# A nanobody against a ribosomal subunit interface protein from Bacilli

This site on the ribosomal subunit interface protein from Bacilli mixes hydrophobic and aromatic side chains with acidic ones, spread over helices, strands and loops. A binder has to cover the nonpolar surface while leaving the nearby charges paired or in water. All structures here are generated by a model, and every effect on binding is a prediction from those interfaces, with nothing measured.

Target sequence: MIKYSIRGENIEVTEAIREYVETKLSKVEKYFNEEQELDTRVNLKVYREKTAKVEVTILIDSITLRAEDVSQDMYGSIDLVVDKIERQIRKNKTKIAKKYREKFQQVKFSQQNLRLSQMKKQ

Starting nanobody: QVQLVESGGGSVQAGGSLRLSCAASGNTFSISAMGWFRQAPGKEREGVAALNTNDGSTYYADSVKGRFTVSLDNAKNTVYLQMNSLKPEDTALYYCAAMGFFGEKLLLKPKYYDYWGQGTQVTVSA

Predicted starting complex, target first:
């Protein structure tokens, strides 16, 4: 499922922000099997004008999903970034399913070859 | 670090008025919003009013709209809560709080405030 890496660039990642990020991003779990691992990196940055940047990158089965937002509303930017990630998941549903199936087919192929090899040694 | 000190609490009869003050000191330029919260015995702390320190926008709980006004005096680094037409149900310990990272939808939610005052008691008798 989701493996979080939440980092602040020259800011403290408070428990409030961490929990908000995790709660909002957990919504994407419904698009994946429990056995799929989503390596999720969250970068938070504040510029001197109190403008905030939120960047999320999710790596799953060699597919990269990425979104960012810059605004004066840090928590609002988290909401928008999560929405953008959800849209990318829905747009790429077939590609994501294909990558997952390719891993399953590789396991079947390896098992078939092992069985054939064992028969030849007889 | 930010320090917040409330004052102006007290006892008043229903229909009366009070003005609460919250003096902010320390690294106040890091604050994006300030809010007033209250907690009655046996109840959860609830948002009363908040102010966006960047654009001056104000936000109120439905229970206090039209009766309470939040304002900021930048010269004194002081936030005020003017409470008019007070009711016995307004009786509570009132807290000033400050938000470091802005979240408009979270302005009345105490969980997202990073700095807190000690509280000042407001008691409204029937």
């Amino acid at each position: 499922m989701i493996k979080y890496s939440i980092r602040g660039e020259n800011i403290e990642v408070t428990e409030a922000i961490r929990e908000y990020v995790e709660t909002k991003l957990s919504k994407v779990e419904k698009y994946f099997n429990e056995e799929q691992e989503l390596d999720t990196r969250v970068n938070l940055k504040v510029y001197r004008e109190k403008t905030a940047k939120v960047e999320v990158t999710i790596l799953i089965d060699s597919i990269t999903l990425r979104a960012e937002d810059v605004s004066q509303d840090m928590y609002g930017s988290i909401d928008l970034v999560v929405d953008k990630i959800e849209r990318q998941i829905r747009k790429n549903k077939t590609k994501i399913a294909k990558k997952y199936r390719e891993k399953f087919q590789q396991v079947k192929f390896s098992q078939q070859n092992l069985r054939l090899s064992q028969m030849k040694k007889q | 670090q930010v320090q917040l000190v409330e004052s102006g609490g007290g006892s008043v009869q229903a229909g009366g008025s009070l003005r609460l003050s919250c003096a902010a000191s320390g690294n106040t330029f890091s604050i994006s919003a300030m809010g007033w919260f209250r907690q009655a015995p046996g109840k959860e702390r609830e948002g009363v009013a908040a102010l966006n320190t960047n654009d001056g926008s104000t936000y109120y709980a439905d229970s206090v709209k039209g009766r309470f006004t939040v304002s900021l005096d930048n010269a004194k680094n002081t936030v005020y809560l003017q409470m008019n037409s007070l009711k016995p149900e307004d009786t509570a310990l009132y807290y000033c709080a400050a938000m470091g990272f802005f979240g408009e939808k979270l302005l009345l939610k105490p969980k997202y405030y990073d700095y807190w005052g000690q509280g000042t008691q407001v008691t409204v008798s029937a």

Residues are numbered sequentially along each chain, without an antibody scheme. The starting nanobody engages mainly through CDR3. Its F101 sits among target I11, I17, V46 and M74, while F102 and E104 hydrogen-bond through their backbones along target D73 to Y75. Binder L106 and Y112 both rest against target Y20 and Y75, and binder K111 pairs with target E19. In CDR1, the backbones of F29 and I31 hydrogen-bond to target K50.

Step 1. F29->E/K105->Y, in CDR1 and CDR3, is strongly disfavored by the calculation. Before the change, F29 makes a backbone hydrogen bond to target K50, and K105 only grazes target D79. The variant has no reliable pose. Losing a positive charge near D79 could matter, as could losing the F29 ring, but the two effects cannot be separated.

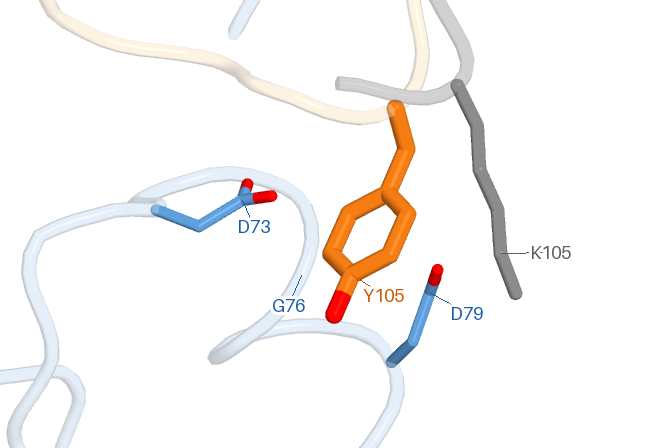
K105->Y, overlaid on the earlier pose near target D73, G76 and D79, with the old side chain gray, the new one orange and target residues blue. Dashes in these pictures mark polar contacts in a single prediction; only those that persist from model to model count as bonds in the text.

Step 2. Y112->F in CDR3 leaves predicted binding essentially unchanged. The phenylalanine still lies against target Y20 and Y75, although the contact with A16 drops out. The hydroxyl therefore seems dispensable, and the best design so far keeps its tyrosine.

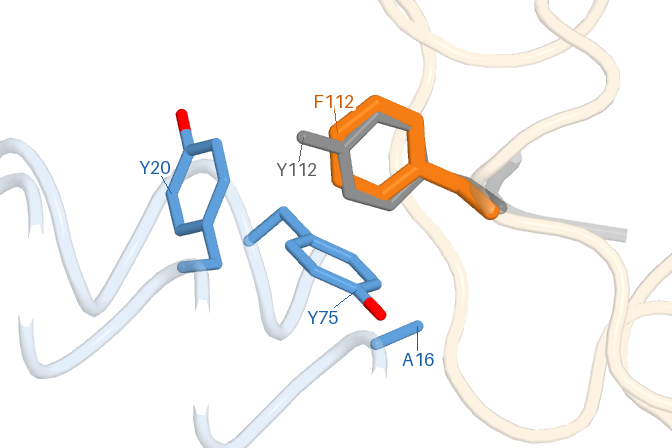
Y112->F beside target A16, Y20 and Y75.

Step 3. Y112->D is predicted to impair binding severely. The ring that covers target A16, Y20 and Y75 gives way to a short, charged side chain, and the model cannot place the nanobody with confidence. Aspartate is costly to take out of water and probably covers little of this aromatic patch.

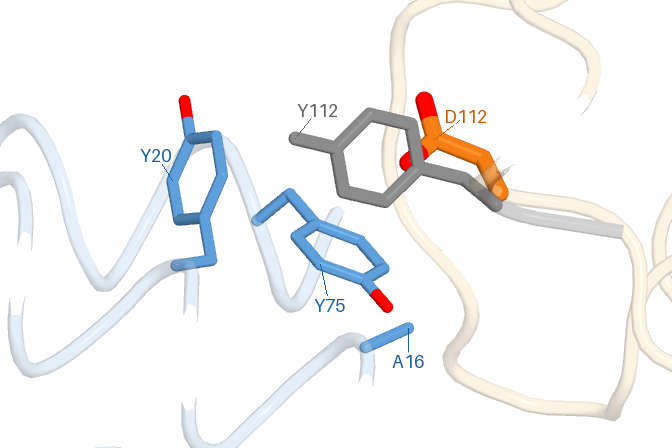
Y112->D, overlaid on the earlier pose near target A16, Y20 and Y75.

Step 4. With L106->I in CDR3, the nanobody is predicted to bind far more weakly. Leucine nestles against target Y20 and Y75, whereas its isomer yields no dependable pose. Hydrophobicity hardly changes, so shape is the likely cause: isoleucine branches next to the backbone and may crowd the loop or fit the rings poorly.

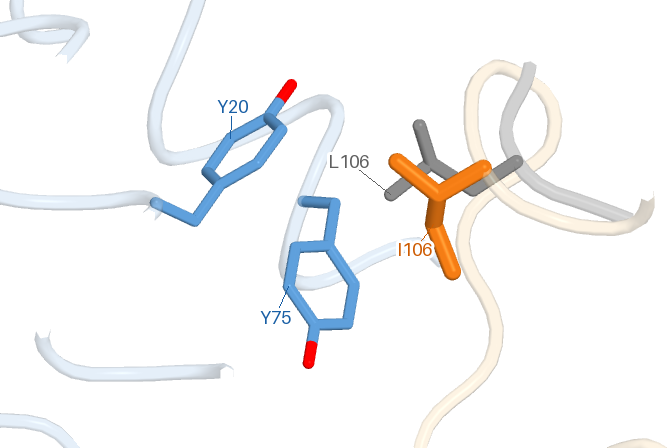
L106->I beside target Y20 and Y75.

Step 5. F101->Y in CDR3 is predicted to improve binding. The ring keeps its contacts with target I11, I17, V46 and M74, and the residue gains a hydrogen bond to the backbone of target E12. A hydroxyl can suit a hydrophobic pocket when a polar partner lies within reach, as it appears to here. The mutation joins the best design so far.

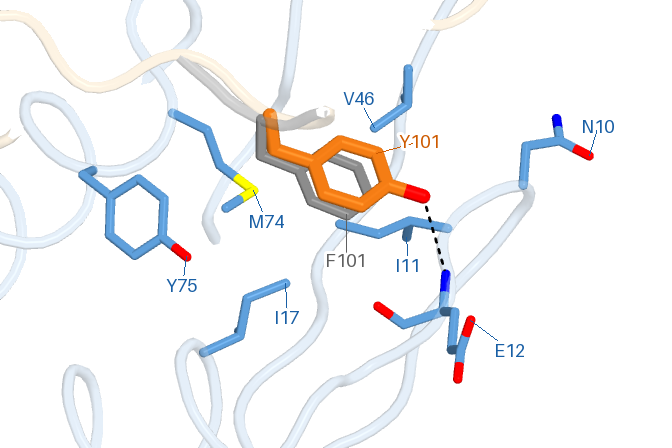
F101->Y among target N10, I11, E12, I17, V46, M74 and Y75.

Step 6. L106->R is disfavored by the calculation. Arginine keeps leucine's contact with target Y75, replaces the packing against Y20 with a hydrogen bond, and forms a salt bridge with D79. Elsewhere, binder N54, Y101 and D114 gain contacts with target K50, L44 and T14 respectively, while binder K111 loses its salt bridge to E19. The new contacts apparently do not repay the lost packing and ion pair, so leucine stays.

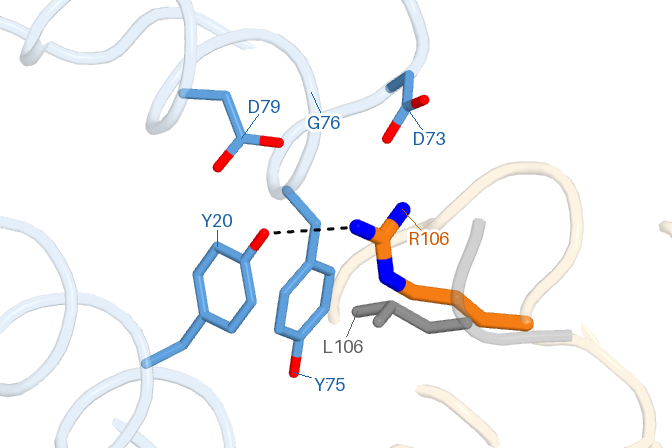
L106->R near target Y20, D73, Y75, G76 and D79.

Step 7. D114->T in CDR3 is predicted to weaken binding sharply. Aspartate only brushes target T14, and threonine makes no lasting contact with the target. So small a difference in contacts does not explain so large an effect. Aspartate may help to hold the loop's shape.

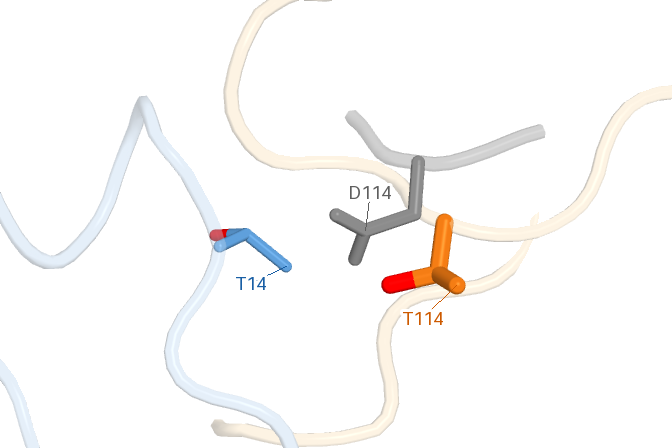
D114->T near target T14.

Step 8. The calculation heavily disfavors F102->K in CDR3. Phenylalanine lies against target D73 and makes backbone-to-backbone hydrogen bonds with M74 and Y75, but with lysine no convincing pose emerges. Although lysine could in principle pair with D73, the ring may be needed to seat this stretch of backbone.

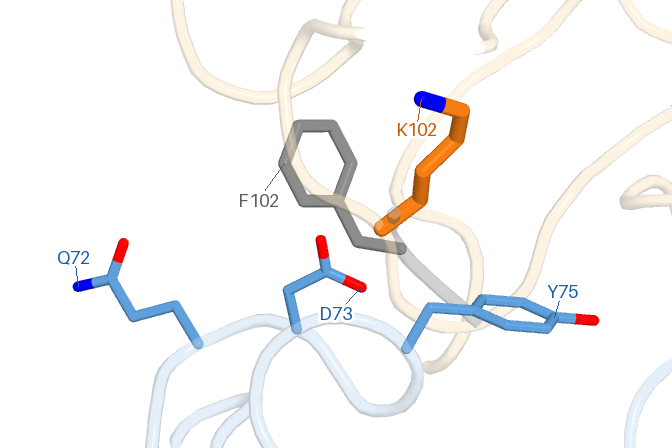
F102->K near target Q72, D73 and Y75.

Step 9. L106->I/Y112->M is predicted to impair binding greatly. Both original residues contact target Y20 and Y75, with Y112 also reaching A16, and the double mutant has no reliable pose. L106->I alone has a similar effect in step 4, so this result says little about methionine at 112.

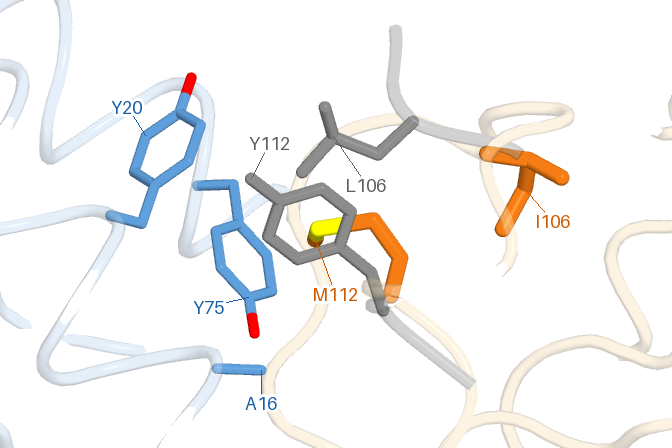
L106->I/Y112->M, overlaid on the earlier pose near target A16, Y20 and Y75.

Step 10. The Y112->R variant is predicted to bind much more weakly. Without the ring against target A16, Y20 and Y75, the model finds no well-defined complex. Since phenylalanine is tolerated and neither aspartate nor arginine is, the position seems to call for a neutral aromatic side chain.

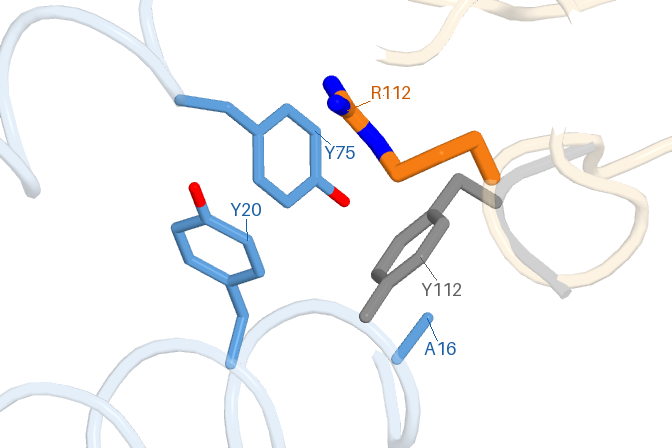
Y112->R, overlaid on the earlier pose near target A16, Y20 and Y75.

Step 11. S32->D/K111->R, in CDR1 and CDR3, is strongly disfavored by the calculation. Beforehand, S32 has no consistent contact with the target and K111 forms a salt bridge with E19. Afterwards the pose is uncertain. Arginine preserves the charge, so the contacts offer no clear explanation, and neither mutation can be blamed alone.

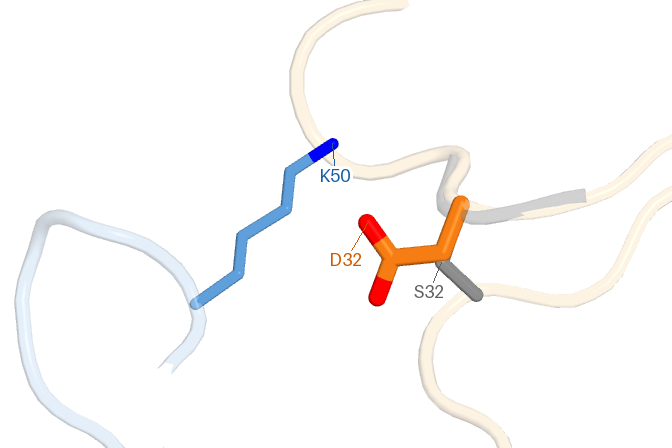
S32->D, overlaid on the earlier pose near target K50.

Step 12. With G100->V in CDR3, the nanobody is predicted to bind more tightly. Glycine makes no persistent contact, whereas valine rests against target T14. Neighboring Y101 adds contacts with target E12 and T14, and binder N54 meets K50, although binder I31 loses its backbone hydrogen bond to that lysine. Valine plausibly fills a gap and stiffens the loop beside Y101. It is carried forward.

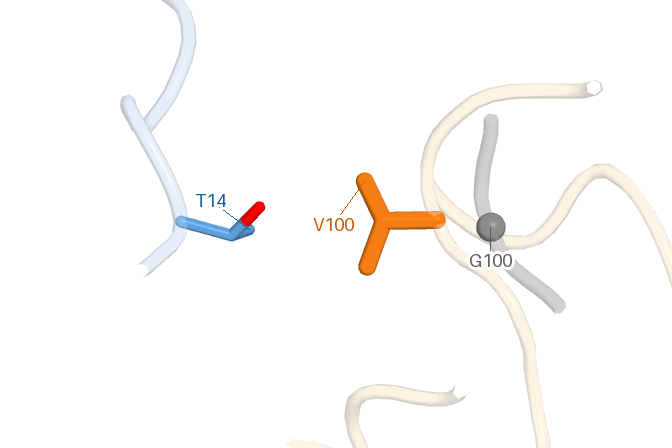
G100->V beside target T14.

Step 13. E104->R in CDR3 makes no appreciable difference to predicted binding. The backbone hydrogen bond to target D73 persists, and the like-charge pairing with that aspartate disappears, but no salt bridge replaces it. The position seems to contribute mainly through its backbone. Glutamate stays in the best design so far.

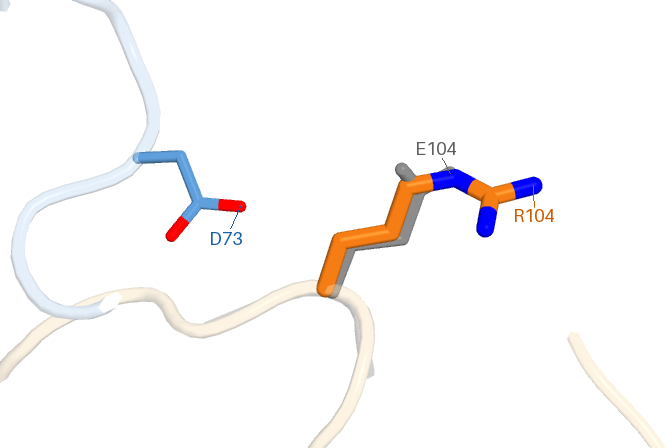
E104->R beside target D73.

Step 14. E104->R/L106->F is favored by the calculation. R104 keeps the backbone hydrogen bond to target D73 without glutamate's like charge, and F106 takes over leucine's contacts with Y20 and Y75. Binder V100 also reaches target I11, Y101 reaches L44, and K105 hydrogen-bonds to Y20. Because E104->R alone changes little, the gain probably comes from setting a ring against the target's tyrosines, though it may depend on the combination. Both mutations are kept.

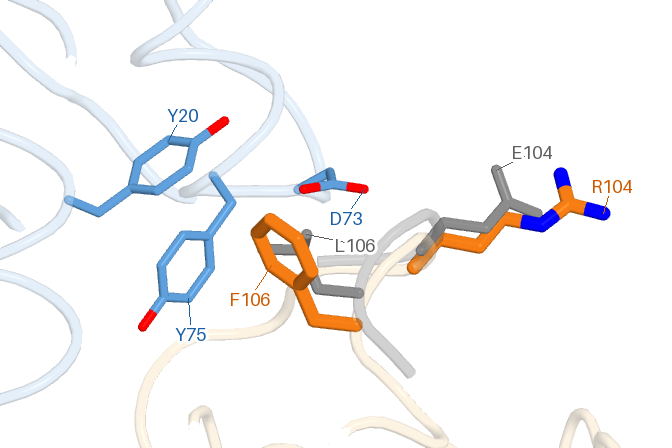
E104->R/L106->F near target Y20, D73 and Y75.

Step 15. Y115->W in CDR3 is predicted to impair binding. Tyrosine hydrogen-bonds to target E12, while tryptophan makes only glancing contact with it. Binder I31 regains its backbone hydrogen bond to target K50, but this apparently does not compensate. The larger ring probably cannot put a donor where the hydroxyl sits, and tyrosine stays.

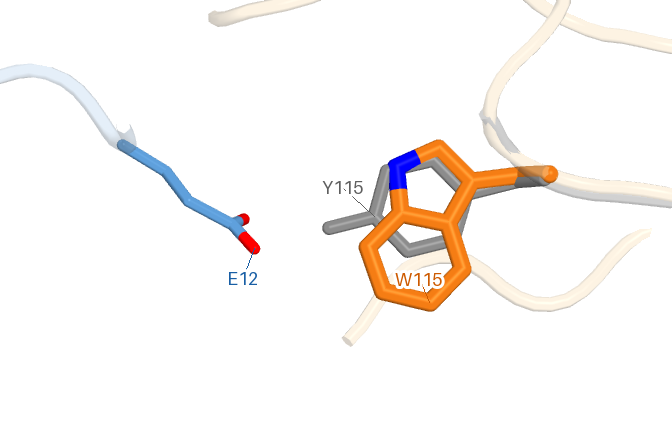
Y115->W near target E12.

Step 16. D114->I/Y115->D is predicted to weaken binding drastically. In the best design so far, D114 lies against target T14 and Y115 hydrogen-bonds to E12. The variant cannot be placed with confidence. An aspartate at 115 could repel E12, but other single substitutions at both positions are also disfavored, so either mutation may be responsible.

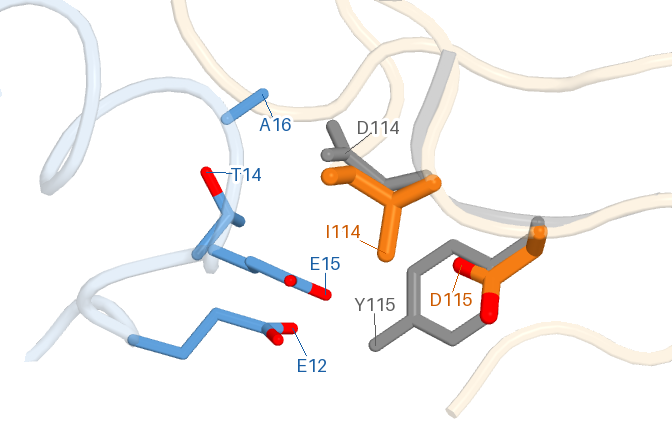
D114->I/Y115->D, overlaid on the earlier pose near target E12, T14, E15 and A16.

The best design overall comes from step 14 and carries G100->V/F101->Y/E104->R/L106->F. It is predicted to bind far more tightly than the starting nanobody, and its interface is modelled with confidence.

Final nanobody: QVQLVESGGGSVQAGGSLRLSCAASGNTFSISAMGWFRQAPGKEREGVAALNTNDGSTYYADSVKGRFTVSLDNAKNTVYLQMNSLKPEDTALYYCAAMVYFGRKFLLKPKYYDYWGQGTQVTVSA

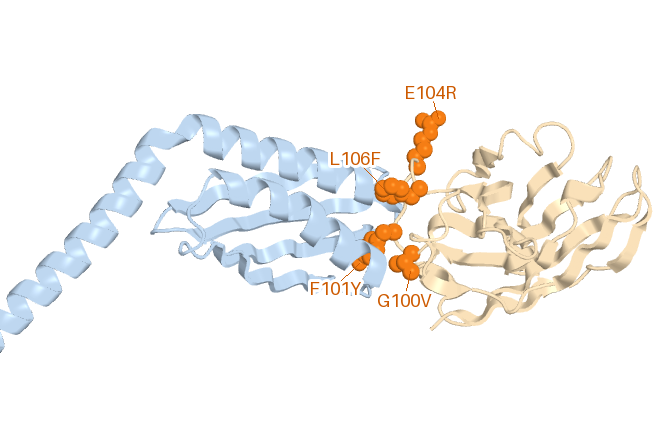
The final complex, with the target pale blue, the binder pale orange and the side chains that differ from the start as orange spheres.

The predictions favor a CDR3 that covers the target's nonpolar surfaces with aromatic rings. Tyrosine at binder 101 fills the pocket around target I11, I17, L44, V46 and M74 and hydrogen-bonds to the E12 backbone, with valine at 100 covering I11 and T14. Target Y20 and Y75 are best served by phenylalanine at 106, tested only alongside R104, and by tyrosine or phenylalanine at 112. Phenylalanine at 102 supports the backbone pairing with target M74 and Y75, while 104 tolerates either charge.

Around this core, the predictions favor keeping binder D114 beside target T14 and Y115 as a hydrogen-bond donor to E12. In the final model, binder K105 pairs with target D79 and Y20, and F29 and N54 contact K50, though none of these is tested alone. The substitutions to avoid are charged residues at 102, 106 and 112, isoleucine at 106, threonine at 114 and tryptophan at 115. Despite the acidic surroundings, the calculation does not reward trading a packed hydrophobic side chain for a positive charge.